This nanobody covers one face of a Betaproteobacterial protein from the HicA toxin family of type II toxin-antitoxin systems. In the starting design, its three binding loops (the CDRs) sit against a mostly helical patch of the target containing Trp36, Arg37, Ile39, Glu40, Val44 and His45. The third loop also reaches the neighboring strands at Ile50, Ala52, Phe58 and Ile60, and His71 in a loop. The patch is mixed: greasy in places, with charged and polar groups around it.

Every structure and binding outcome here was computed by a structure-prediction model; none was measured, and whether any of these designs really binds is unknown. Mutations are tried on the running best, which at first is the starting design. Residues are numbered sequentially along each chain, not by an antibody scheme.

Target: MRFRVINTTVEVGMSNKHLHLLQSIYRDPPSANIHWREIESLLVHLGASIEAAHGSRFRIVLNKVEVFLHHPHNSSTCPKQEIKQIREFLAHAGVTLSSYEAGL

Starting binder: EVQLVESGGGLVQAGESLRLSCAASGSLSDAILVGWYRQPPGKQREGVAAIFLDGDIEYAESVKGRFAISKANAKNTVYLQMNSLRPEDTAVYYCKVTRDFREYWGQGTQVTVSS

Predicted complex (target, then binder):
């Protein structure tokens, strides 16, 4: 159900907040001060599933693509290394600036 | 850790209404998603309705105009008003909450709609 925001239609609510976040993730270098809650909001809005894994890791699945992210317990800000992992994951799952903007 | 308990399911005739409730053991005010999912007999679980943290609400096409999701933060409760019920709405209905990169699910409540 959530997959339809990116792949097929403008009927599902498109968010400028999430577009700006995608722009921040895809910048080189990525923007500083991207928060984990912003990333969670984006992933959930895209229809990703989220499962806890062992350690401080989380398994995220979107469009049959998976990634394991490490979320430090006492940090609200996502490190640049994790942002690069998220960027690669989103690209593999078909979520790019061009595909997101085409769905607007 | 959030525990979710659904209630309000039952057996009804086509065209009737039901209201489902999902009581949460913790606050829902900052949940990334609160929503309802259902599993029809012999089918995979599917999304029905969701409220996102940013206030967006989404419905499955098959329920638009008939179902309404709402949230009462003061009561830590999410609701699903189901109007004009059809036999194909027969399913186990589950409440879901997403927060802190975790998904929490209730145990489900059965809704059976007879013709």
């Amino acid at each position: 159900m959530r997959f339809r925001v990116i792949n097929t239609t403008v009927e599902v609510g498109m968010s400028n907040k999430h577009l700006h976040l995608l722009q921040s993730i895809y910048r080189d270098p990525p923007s500083a001060n991207i928060h984990w809650r912003e990333i969670e909001s984006l992933l959930v809005h895209l229809g990703a599933s989220i499962e806890a894994a062992h350690g401080s890791r989380f398994r995220i699945v979107l469009n049959k693509v998976e990634v394991f992210l490490h979320h430090p317990h006492n940090s609200s800000t996502c490190p640049k290394q994790e942002i690069k992992q998220i960027r690669e994951f989103l690209a593999h799952a078909g979520v790019t600036l061009s595909s997101y903007e085409a769905g607007l | 850790e959030v525990q979710l308990v659904e209630s309000g399911g039952g057996l009804v005739q086509a065209g009737e209404s039901l209201r489902l409730s999902c009581a949460a053991s913790g606050s829902l005010s900052d949940a990334i998603l609160v929503g309802w999912y259902r599993q029809p007999p012999g089918k995979q679980r599917e999304g029905v309705a969701a409220i996102f943290l940013d206030g967006d609400i989404e419905y499955a096409e098959s329920v638009k105009g008939r179902f309404a999701i709402s949230k009462a933060n003061a009561k830590n409760t999410v609701y699903l008003q189901m109007n004009s019920l059809r036999p194909e709405d027969t399913a186990v209905y589950y409440c879901k909450v997403t927060r802190d990169f975790r998904e929490y699910w209730g145990q489900g409540t059965q809704v059976t709609v007879s013709s």

## Ile32Asp/Phe101His

Ile32, in the first loop, packs against the target's Glu40 and Val44. Phe101, in the third, packs against Trp36, Ile39, Glu40, Ile50, Phe58, Ile60 and His71, and its backbone hydrogen-bonds to Glu40.

Imagine a version of this binder that differs from the running best only by Ile32Asp/Phe101His. How would its affinity for the target compare?

Prediction: Far lower affinity than the reference. The model finds no dependable placement for the mutant, so there are no new contacts to read. Two greasy side chains become polar ones, which probably costs nonpolar packing, but the pair can't be separated. The starting design stays.

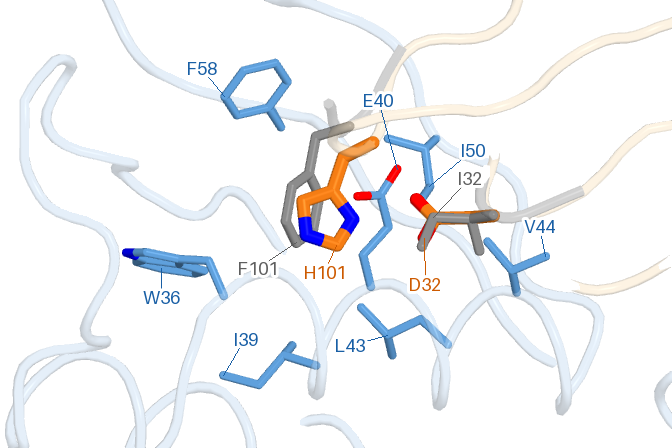
Ile32Asp/Phe101His laid onto the earlier design's pose, with the old side chains in gray, the new in orange and target residues, including Trp36, Glu40, Val44 and Phe58, in blue. Dashes in these pictures mark polar contacts in a single prediction; the text counts only contacts that most of the models share.

## Asp54Glu

Asp54, in the second loop, sits at the edge of the interface, only grazing the target's His18 and His45.

Is the Asp54Glu mutant an improvement over the running best for binding the target?

Prediction: Yes, an improvement. Glu54 now hydrogen-bonds to the target's Ser41. The likely reason is reach: glutamate keeps the acid but carries it on a longer side chain. Asp54Glu is carried forward.

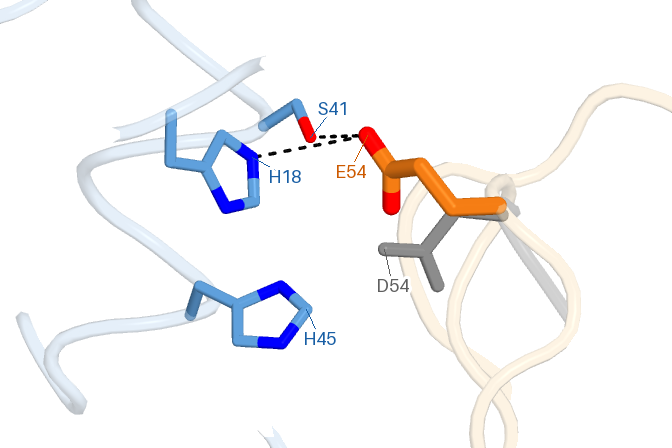
Asp54Glu near the target's His18, Ser41 and His45.

## Phe101Ala/Glu103Tyr

Both positions are in the third loop. Phe101 packs against Trp36, Glu40, Ile50, Phe58 and His71, with its backbone bonded to Glu40. The side chain of Glu103 hydrogen-bonds to the backbone of Ile50 and packs on that residue.

Is the binding of the binder to the target lower or higher after Phe101Ala/Glu103Tyr?

Prediction: Lower, by a wide margin. The model can't place this mutant with any confidence. Alanine is too small to replace the packing of phenylalanine, which may explain much of the loss, though Glu103Tyr could contribute. The running best is unchanged.

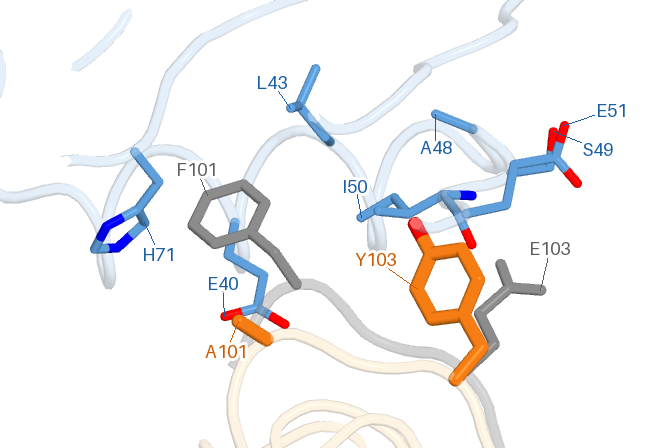
Phe101Ala/Glu103Tyr laid onto the earlier design's pose, near the target's Glu40, Ile50 and His71.

## Thr98Ile

Thr98, at the start of the third loop, makes only marginal contact with the target's Glu40 and Val44.

Imagine a version of this binder that differs from the running best only by Thr98Ile. How would its affinity for the target compare?

Prediction: Lower affinity than the reference. Ile98 actually packs on Val44, a sensible greasy pairing, so the contacts don't explain the drop. Thr98 is kept.

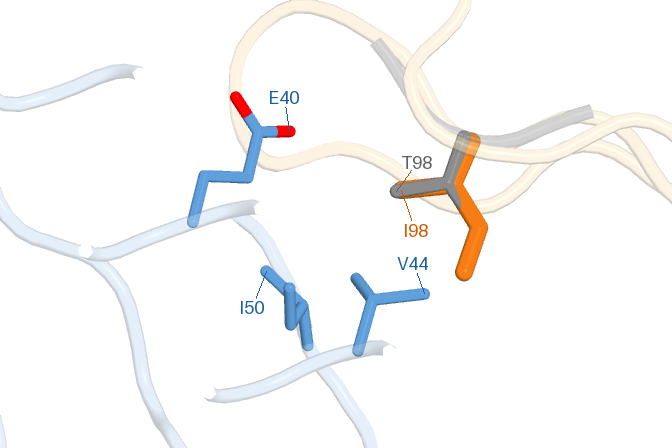
Thr98Ile beside the target's Glu40, Val44 and Ile50.

## Phe101Leu

This mutation takes Phe101 alone, with the same packing and backbone hydrogen bond as before, and swaps its ring for a branched, greasy side chain.

Is the Phe101Leu mutant an improvement over the running best for binding the target?

Prediction: No, it's a large step backward. Once more the computed complex is too uncertain to interpret. Leucine is still hydrophobic, so greasiness alone seems not to be enough; the flat aromatic ring probably matters among Trp36, Phe58 and His71. Phe101 stays.

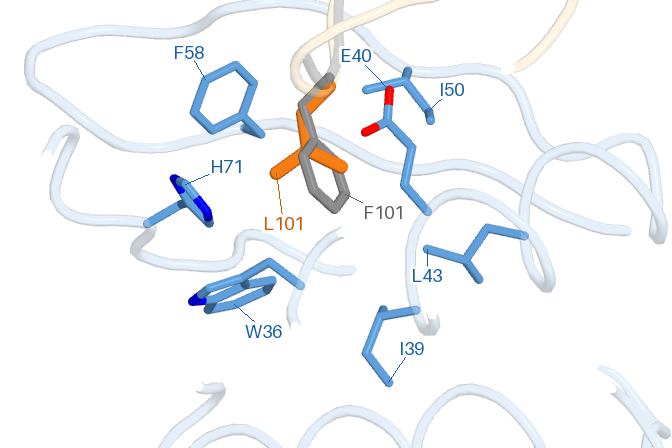
Phe101Leu among the target's Trp36, Glu40, Ile50, Phe58 and His71.

## Phe52Tyr/Asp56Ser

Both residues are in the second loop. Phe52 packs against the target's Val5, Val44 and His45, while Asp56 hydrogen-bonds to His45.

Is the binding of the binder to the target lower or higher after Phe52Tyr/Asp56Ser?

Prediction: Lower. Tyr52 keeps Val44 and His45 but loses Val5. Ser56 merely brushes His45, and Glu54 loses its hydrogen bond to Ser41. Losing an acid beside a histidine plausibly hurts, but the two mutations can't be told apart here. Neither is kept.

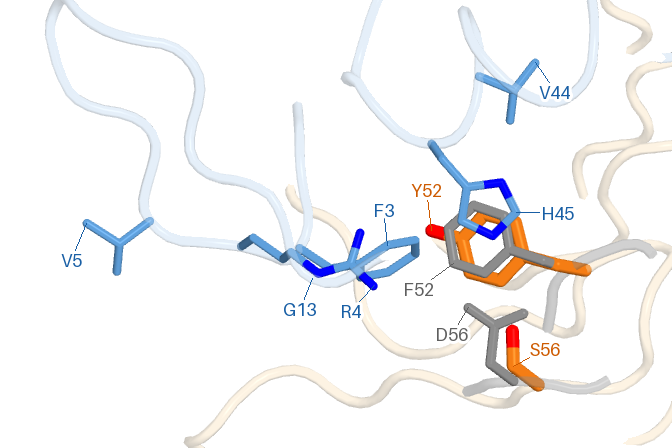
Phe52Tyr/Asp56Ser near the target's Val5, Val44 and His45.

## Arg99His/Glu103Arg

Arg99, in the third loop, lies near the target's Glu40 with little real contact. Glu103 still holds the backbone of Ile50 and packs on that residue.

Imagine a version of this binder that differs from the running best only by Arg99His/Glu103Arg. How would its affinity for the target compare?

Prediction: Much lower affinity than the reference. No trustworthy pose emerges. Position 103 goes from an acid to a larger, positively charged side chain, which may not suit the spot by Ile50, but Arg99His could share the blame. Both original residues remain.

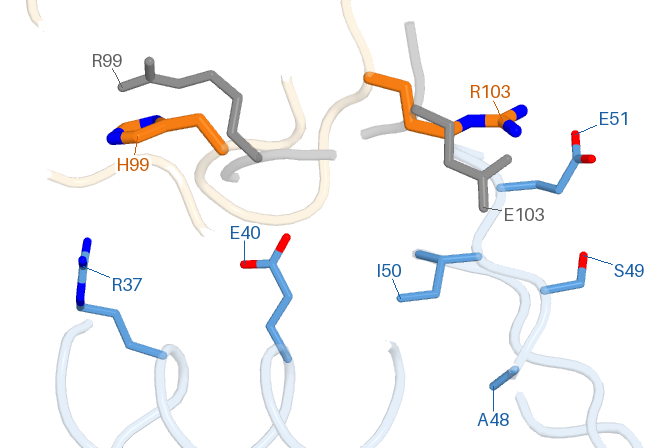
Arg99His/Glu103Arg laid onto the earlier design's pose, near the target's Arg37, Glu40 and Ile50.

## Leu53Asp/Glu58Asn

Leu53, in the second loop, hardly meets the target's Arg37. Glu58, at that loop's far end, skims Val5, Ile6 and His45.

Is the Leu53Asp/Glu58Asn mutant an improvement over the running best for binding the target?

Prediction: Yes, an improvement. Asp53 forms a salt bridge with Lys17 and a hydrogen bond to Ser41, while Asn58 packs on Val10. The pose shifts, and Glu54 gives up its bond to Ser41. An acid facing a lysine is an obvious candidate for the gain, but the mutations came together. Both are carried forward.

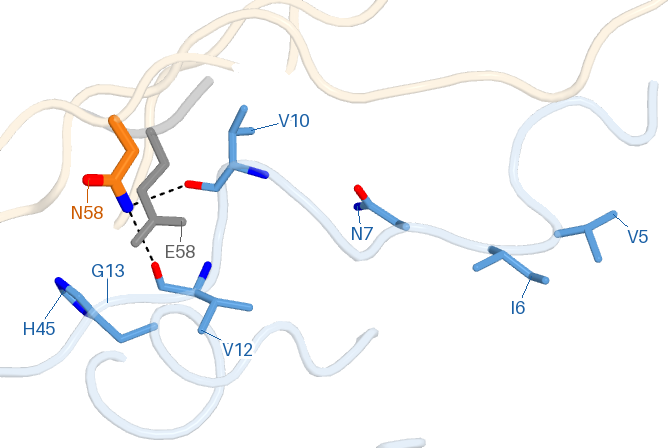
Glu58Asn near the target's Val5, Ile6, Val10 and His45.

## Asp56Thr

Asp56 is tested alone this time. It still hydrogen-bonds to the target's His45.

Is the binding of the binder to the target lower or higher after Asp56Thr?

Prediction: Lower. Thr56 keeps no steady contact with the target. Glu54 picks up a hydrogen bond to His45 but stops packing on Lys17. Threonine lacks the negative charge that can favor a histidine partner, a likely reason for the loss. Asp56 stays.

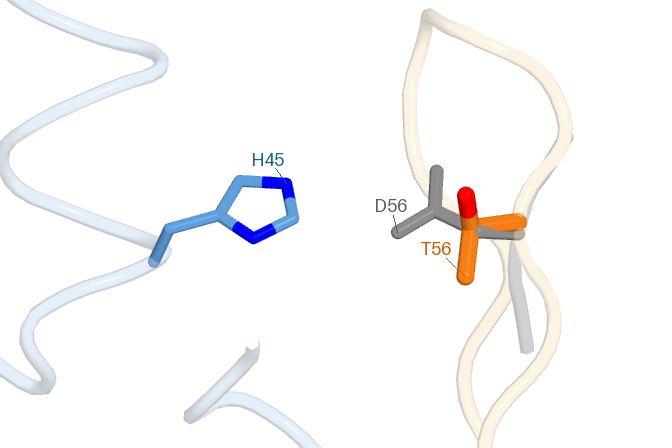
Asp56Thr beside the target's His45.

## Asp53Thr/Arg102Phe

Asp53 holds Lys17 by a salt bridge and Ser41 by a hydrogen bond. Arg102, in the third loop, has slight contact with the target's Glu40 and Ala52.

Imagine a version of this binder that differs from the running best only by Asp53Thr/Arg102Phe. How would its affinity for the target compare?

Prediction: Lower affinity than the reference. Thr53 hydrogen-bonds to Arg37 instead, and Phe102 packs on Ala52 and Phe58. Meanwhile, Ile32, Leu33 and Phe52 all lose their packing on Val44. Neutral threonine can't replace the salt bridge to Lys17, which may be part of the cost. Neither mutation is kept.

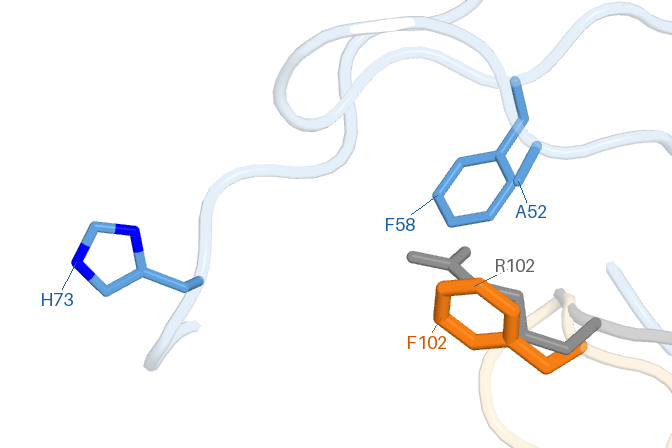
Arg102Phe near the target's Ala52, Phe58 and His73.

## Phe101Tyr

Phe101 packs on Trp36, Ile39, Glu40, Ile50, Phe58 and His71, with its backbone bonded to Glu40. The mutation keeps the ring and adds a hydroxyl.

Is the Phe101Tyr mutant an improvement over the running best for binding the target?

Prediction: Yes, an improvement. The Tyr101 side chain hydrogen-bonds to the backbone of Trp36 and Glu40, while most of the packing and the residue's own backbone bond persist. Elsewhere, Glu54 hydrogen-bonds to Ser15 and Arg102 packs on Phe58. Tyrosine probably helps by pairing an aromatic ring with a polar group. Phe101Tyr is carried forward.

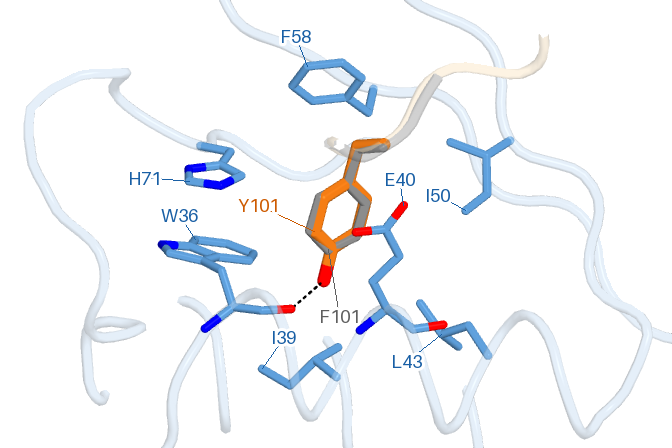
Phe101Tyr among the target's Trp36, Glu40, Ile50, Phe58 and His71.

## Phe52Ile

Phe52 now packs against the target's Val12, Val44 and His45.

Is the binding of the binder to the target lower or higher after Phe52Ile?

Prediction: Lower. Ile52 keeps only Val44. The hydrogen bonds from Glu54 to Ser15 and from Asp56 to His45 also disappear. Isoleucine is greasy but smaller and has no ring, so it probably fills this spot less well. Phe52 stays.

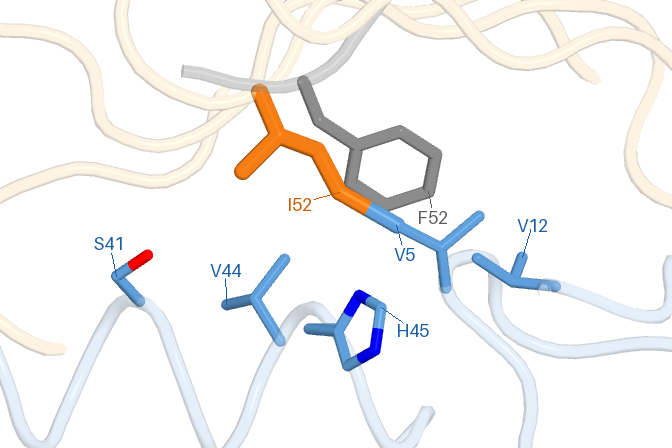
Phe52Ile near the target's Val12, Val44 and His45.

## Asp30Gln/Ile32Arg

Both residues are in the first loop. Asp30 hydrogen-bonds to Arg37 through its backbone, and Ile32 packs on Arg37, Glu40, Ser41 and Val44.

Imagine a version of this binder that differs from the running best only by Asp30Gln/Ile32Arg. How would its affinity for the target compare?

Prediction: Far lower affinity than the reference. The modelled complex falls below the confidence needed to read its contacts. Arg32 puts a positive charge near Arg37 in place of a greasy side chain, a plausible problem, though Asp30Gln isn't tested separately. The running best holds.

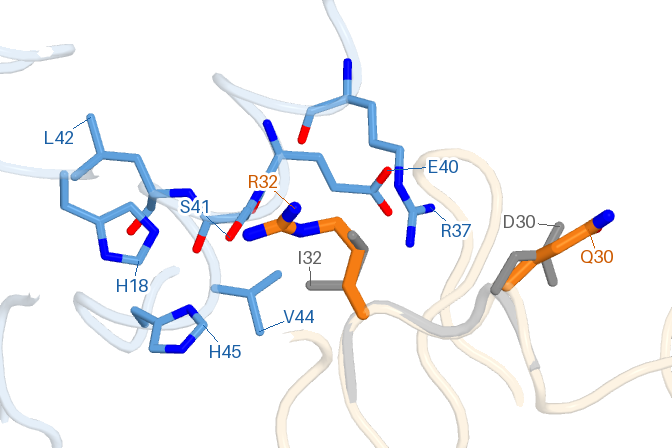
Asp30Gln/Ile32Arg laid onto the earlier design's pose, near the target's Arg37, Glu40, Ser41 and Val44.

## Arg102Phe

Here Arg102Phe appears without a partner. In the running best, Arg102 packs on the target's Phe58.

Is the Arg102Phe mutant an improvement over the running best for binding the target?

Prediction: No, it's a major step backward. Phe102 keeps Phe58 and adds Ala52, so on contacts alone it looks better. Nothing in the modelled interface accounts for the loss. Arg102 is retained.

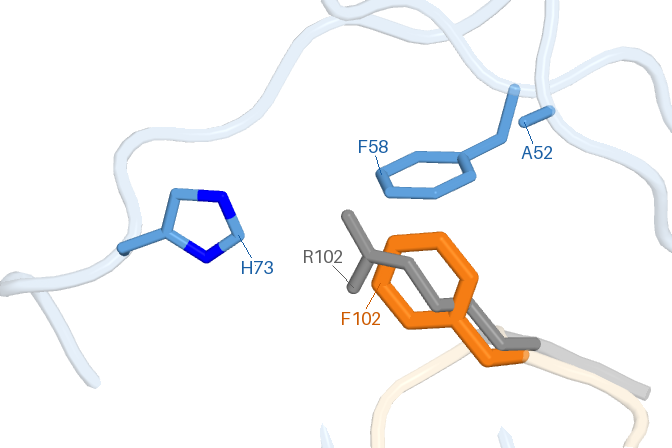
Arg102Phe in the running best, beside the target's Ala52, Phe58 and His73.

## Glu103Asn

Glu103 hydrogen-bonds to the backbone of Ile50 and packs on the same residue. Asparagine is similar in shape, but shorter and uncharged.

Is the binding of the binder to the target lower or higher after Glu103Asn?

Prediction: Neither; essentially the same. Asn103 keeps the hydrogen bond and loses the packing, while the pose shifts. A polar side chain that preserves the bond may be enough here, without the charge. With no predicted gain, Glu103 stays.

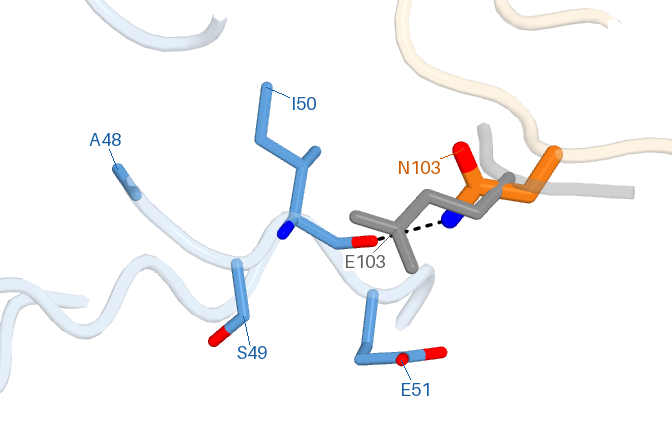
Glu103Asn near the target's Ser49, Ile50 and Glu51.

## Ala31Pro/Asp53Tyr

Ala31, in the first loop, scarcely meets Arg37. Asp53, in the second, now hydrogen-bonds to Ser41.

Imagine a version of this binder that differs from the running best only by Ala31Pro/Asp53Tyr. How would its affinity for the target compare?

Prediction: Much lower affinity than the reference. The pose shifts. Tyr53 packs on Arg37 and Ser41, Asp30 gains a salt bridge with Arg37, and Glu54 bonds to Ser41 rather than Ser15. Asp56 loses His45, and Arg102 loses Phe58. Bulky tyrosine may suit this spot less than a small acid, but Pro31 is an equal suspect. Neither is kept.

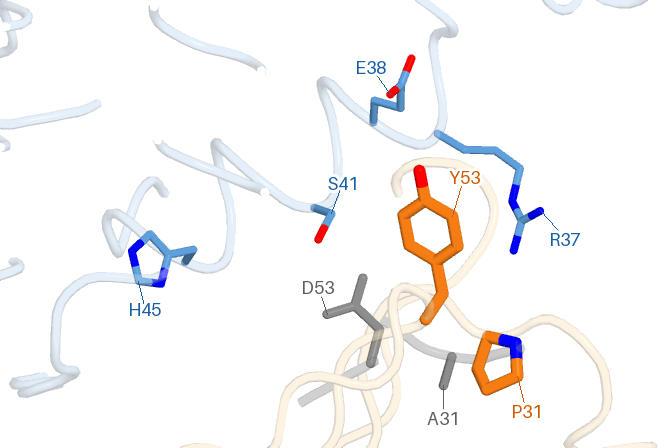
Ala31Pro/Asp53Tyr near the target's Arg37, Ser41 and His45.

## Leu33Arg/Glu103Asp

Leu33, in the first loop, packs on Val44. Glu103 keeps its hydrogen bond and packing at Ile50.

Is the Leu33Arg/Glu103Asp mutant an improvement over the running best for binding the target?

Prediction: No, it's a steep step backward. The model gives no reliable arrangement of the two proteins. Setting a charged arginine against greasy Val44 is the likelier fault, but the shorter acid at 103 can't be cleared. Both originals stay.

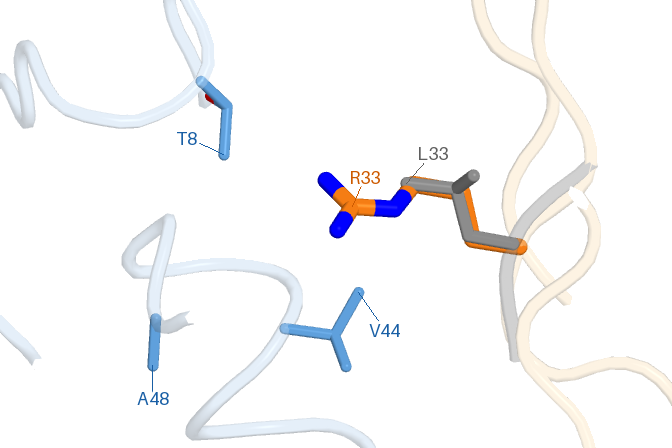
Leu33Arg laid onto the earlier design's pose, near the target's Thr8, Val44 and Ala48.

## Phe52Trp

Phe52 again packs on Val12, Val44 and His45. This mutation replaces it with a larger aromatic side chain.

Is the binding of the binder to the target lower or higher after Phe52Trp?

Prediction: Lower, and by a lot. Trp52 keeps Val44 and His45 but not Val12. Glu54 loses Ser15, Asp56 loses His45, and Glu103 no longer packs on Ile50. Tryptophan is probably too big for this position. Phe52 remains.

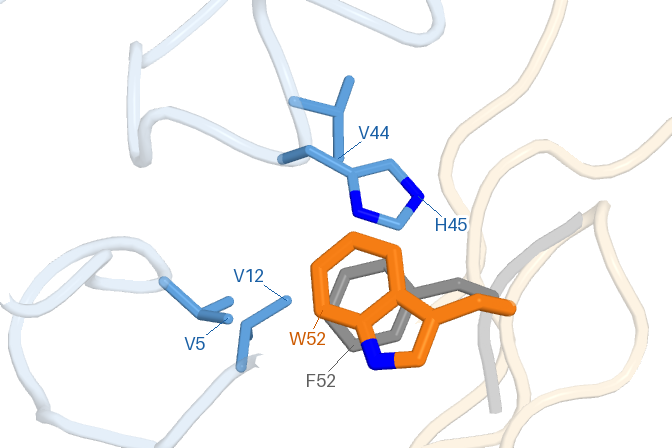
Phe52Trp near the target's Val5, Val12, Val44 and His45.

## Tyr101Val

The Tyr101 side chain hydrogen-bonds to the backbone of Trp36 and Glu40 and packs on Trp36, Glu40, Ile50, Phe58 and His71. Its own backbone also bonds to Glu40.

Imagine a version of this binder that differs from the running best only by Tyr101Val. How would its affinity for the target compare?

Prediction: Far lower affinity than the reference. Val101 keeps the backbone bond and some packing, but loses Trp36 and both side-chain hydrogen bonds. The pose shifts, Asp100 loses its backbone bond to Glu40, and Arg102 leaves Phe58. Valine has neither ring nor hydroxyl, a likely reason. Tyr101 stays.

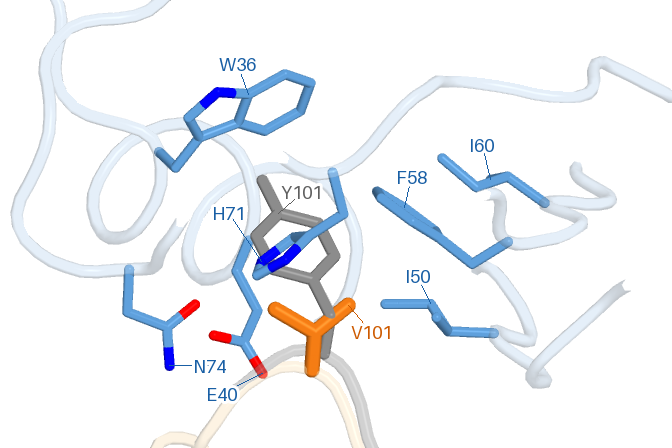
Tyr101Val near the target's Trp36, Glu40, Ile50, Phe58 and His71.

## What this target wants from a binder

The best design overall carries Leu53Asp, Asp54Glu, Glu58Asn and Phe101Tyr, and is predicted to bind far better than the starting binder.

Final binder: EVQLVESGGGLVQAGESLRLSCAASGSLSDAILVGWYRQPPGKQREGVAAIFDEGDINYAESVKGRFAISKANAKNTVYLQMNSLRPEDTAVYYCKVTRDYREYWGQGTQVTVSS

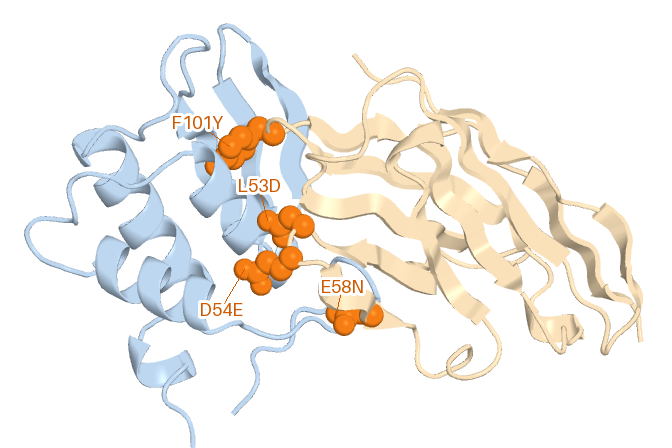
The whole final complex, with the target in pale blue, the binder in pale orange and the side chains that differ from the start as orange spheres.

The predictions favor an aromatic residue at 101, set among Trp36, Glu40, Ile50, Phe58 and His71, and tyrosine above phenylalanine. Leucine and valine fare far worse there, as do alanine and histidine in paired mutants. Position 52 favors phenylalanine: isoleucine and tryptophan both lose, as does tyrosine when paired with Asp56Ser.

Around that core, the predictions favor acids in the second loop: Glu54, Asp56 facing His45, and, with less certainty, Asp53 near Lys17 and Ser41. Asp53 arrived together with Asn58, so their shares of the gain are unknown, and both replacements tried at 53 had partners too.

In the first loop, greasy Ile32 and Leu33 look worth keeping against the Val44 region. Charged replacements did badly at both, though always alongside another mutation. At 103, a side chain that can hydrogen-bond to the backbone of Ile50 seems sufficient, since glutamate and asparagine come out about equal.

Finally, added contact is no guarantee. Thr98Ile and Arg102Phe both gain packing yet are predicted to weaken binding, so the predictions favor leaving Thr98 and Arg102 alone, for reasons the contacts don't reveal.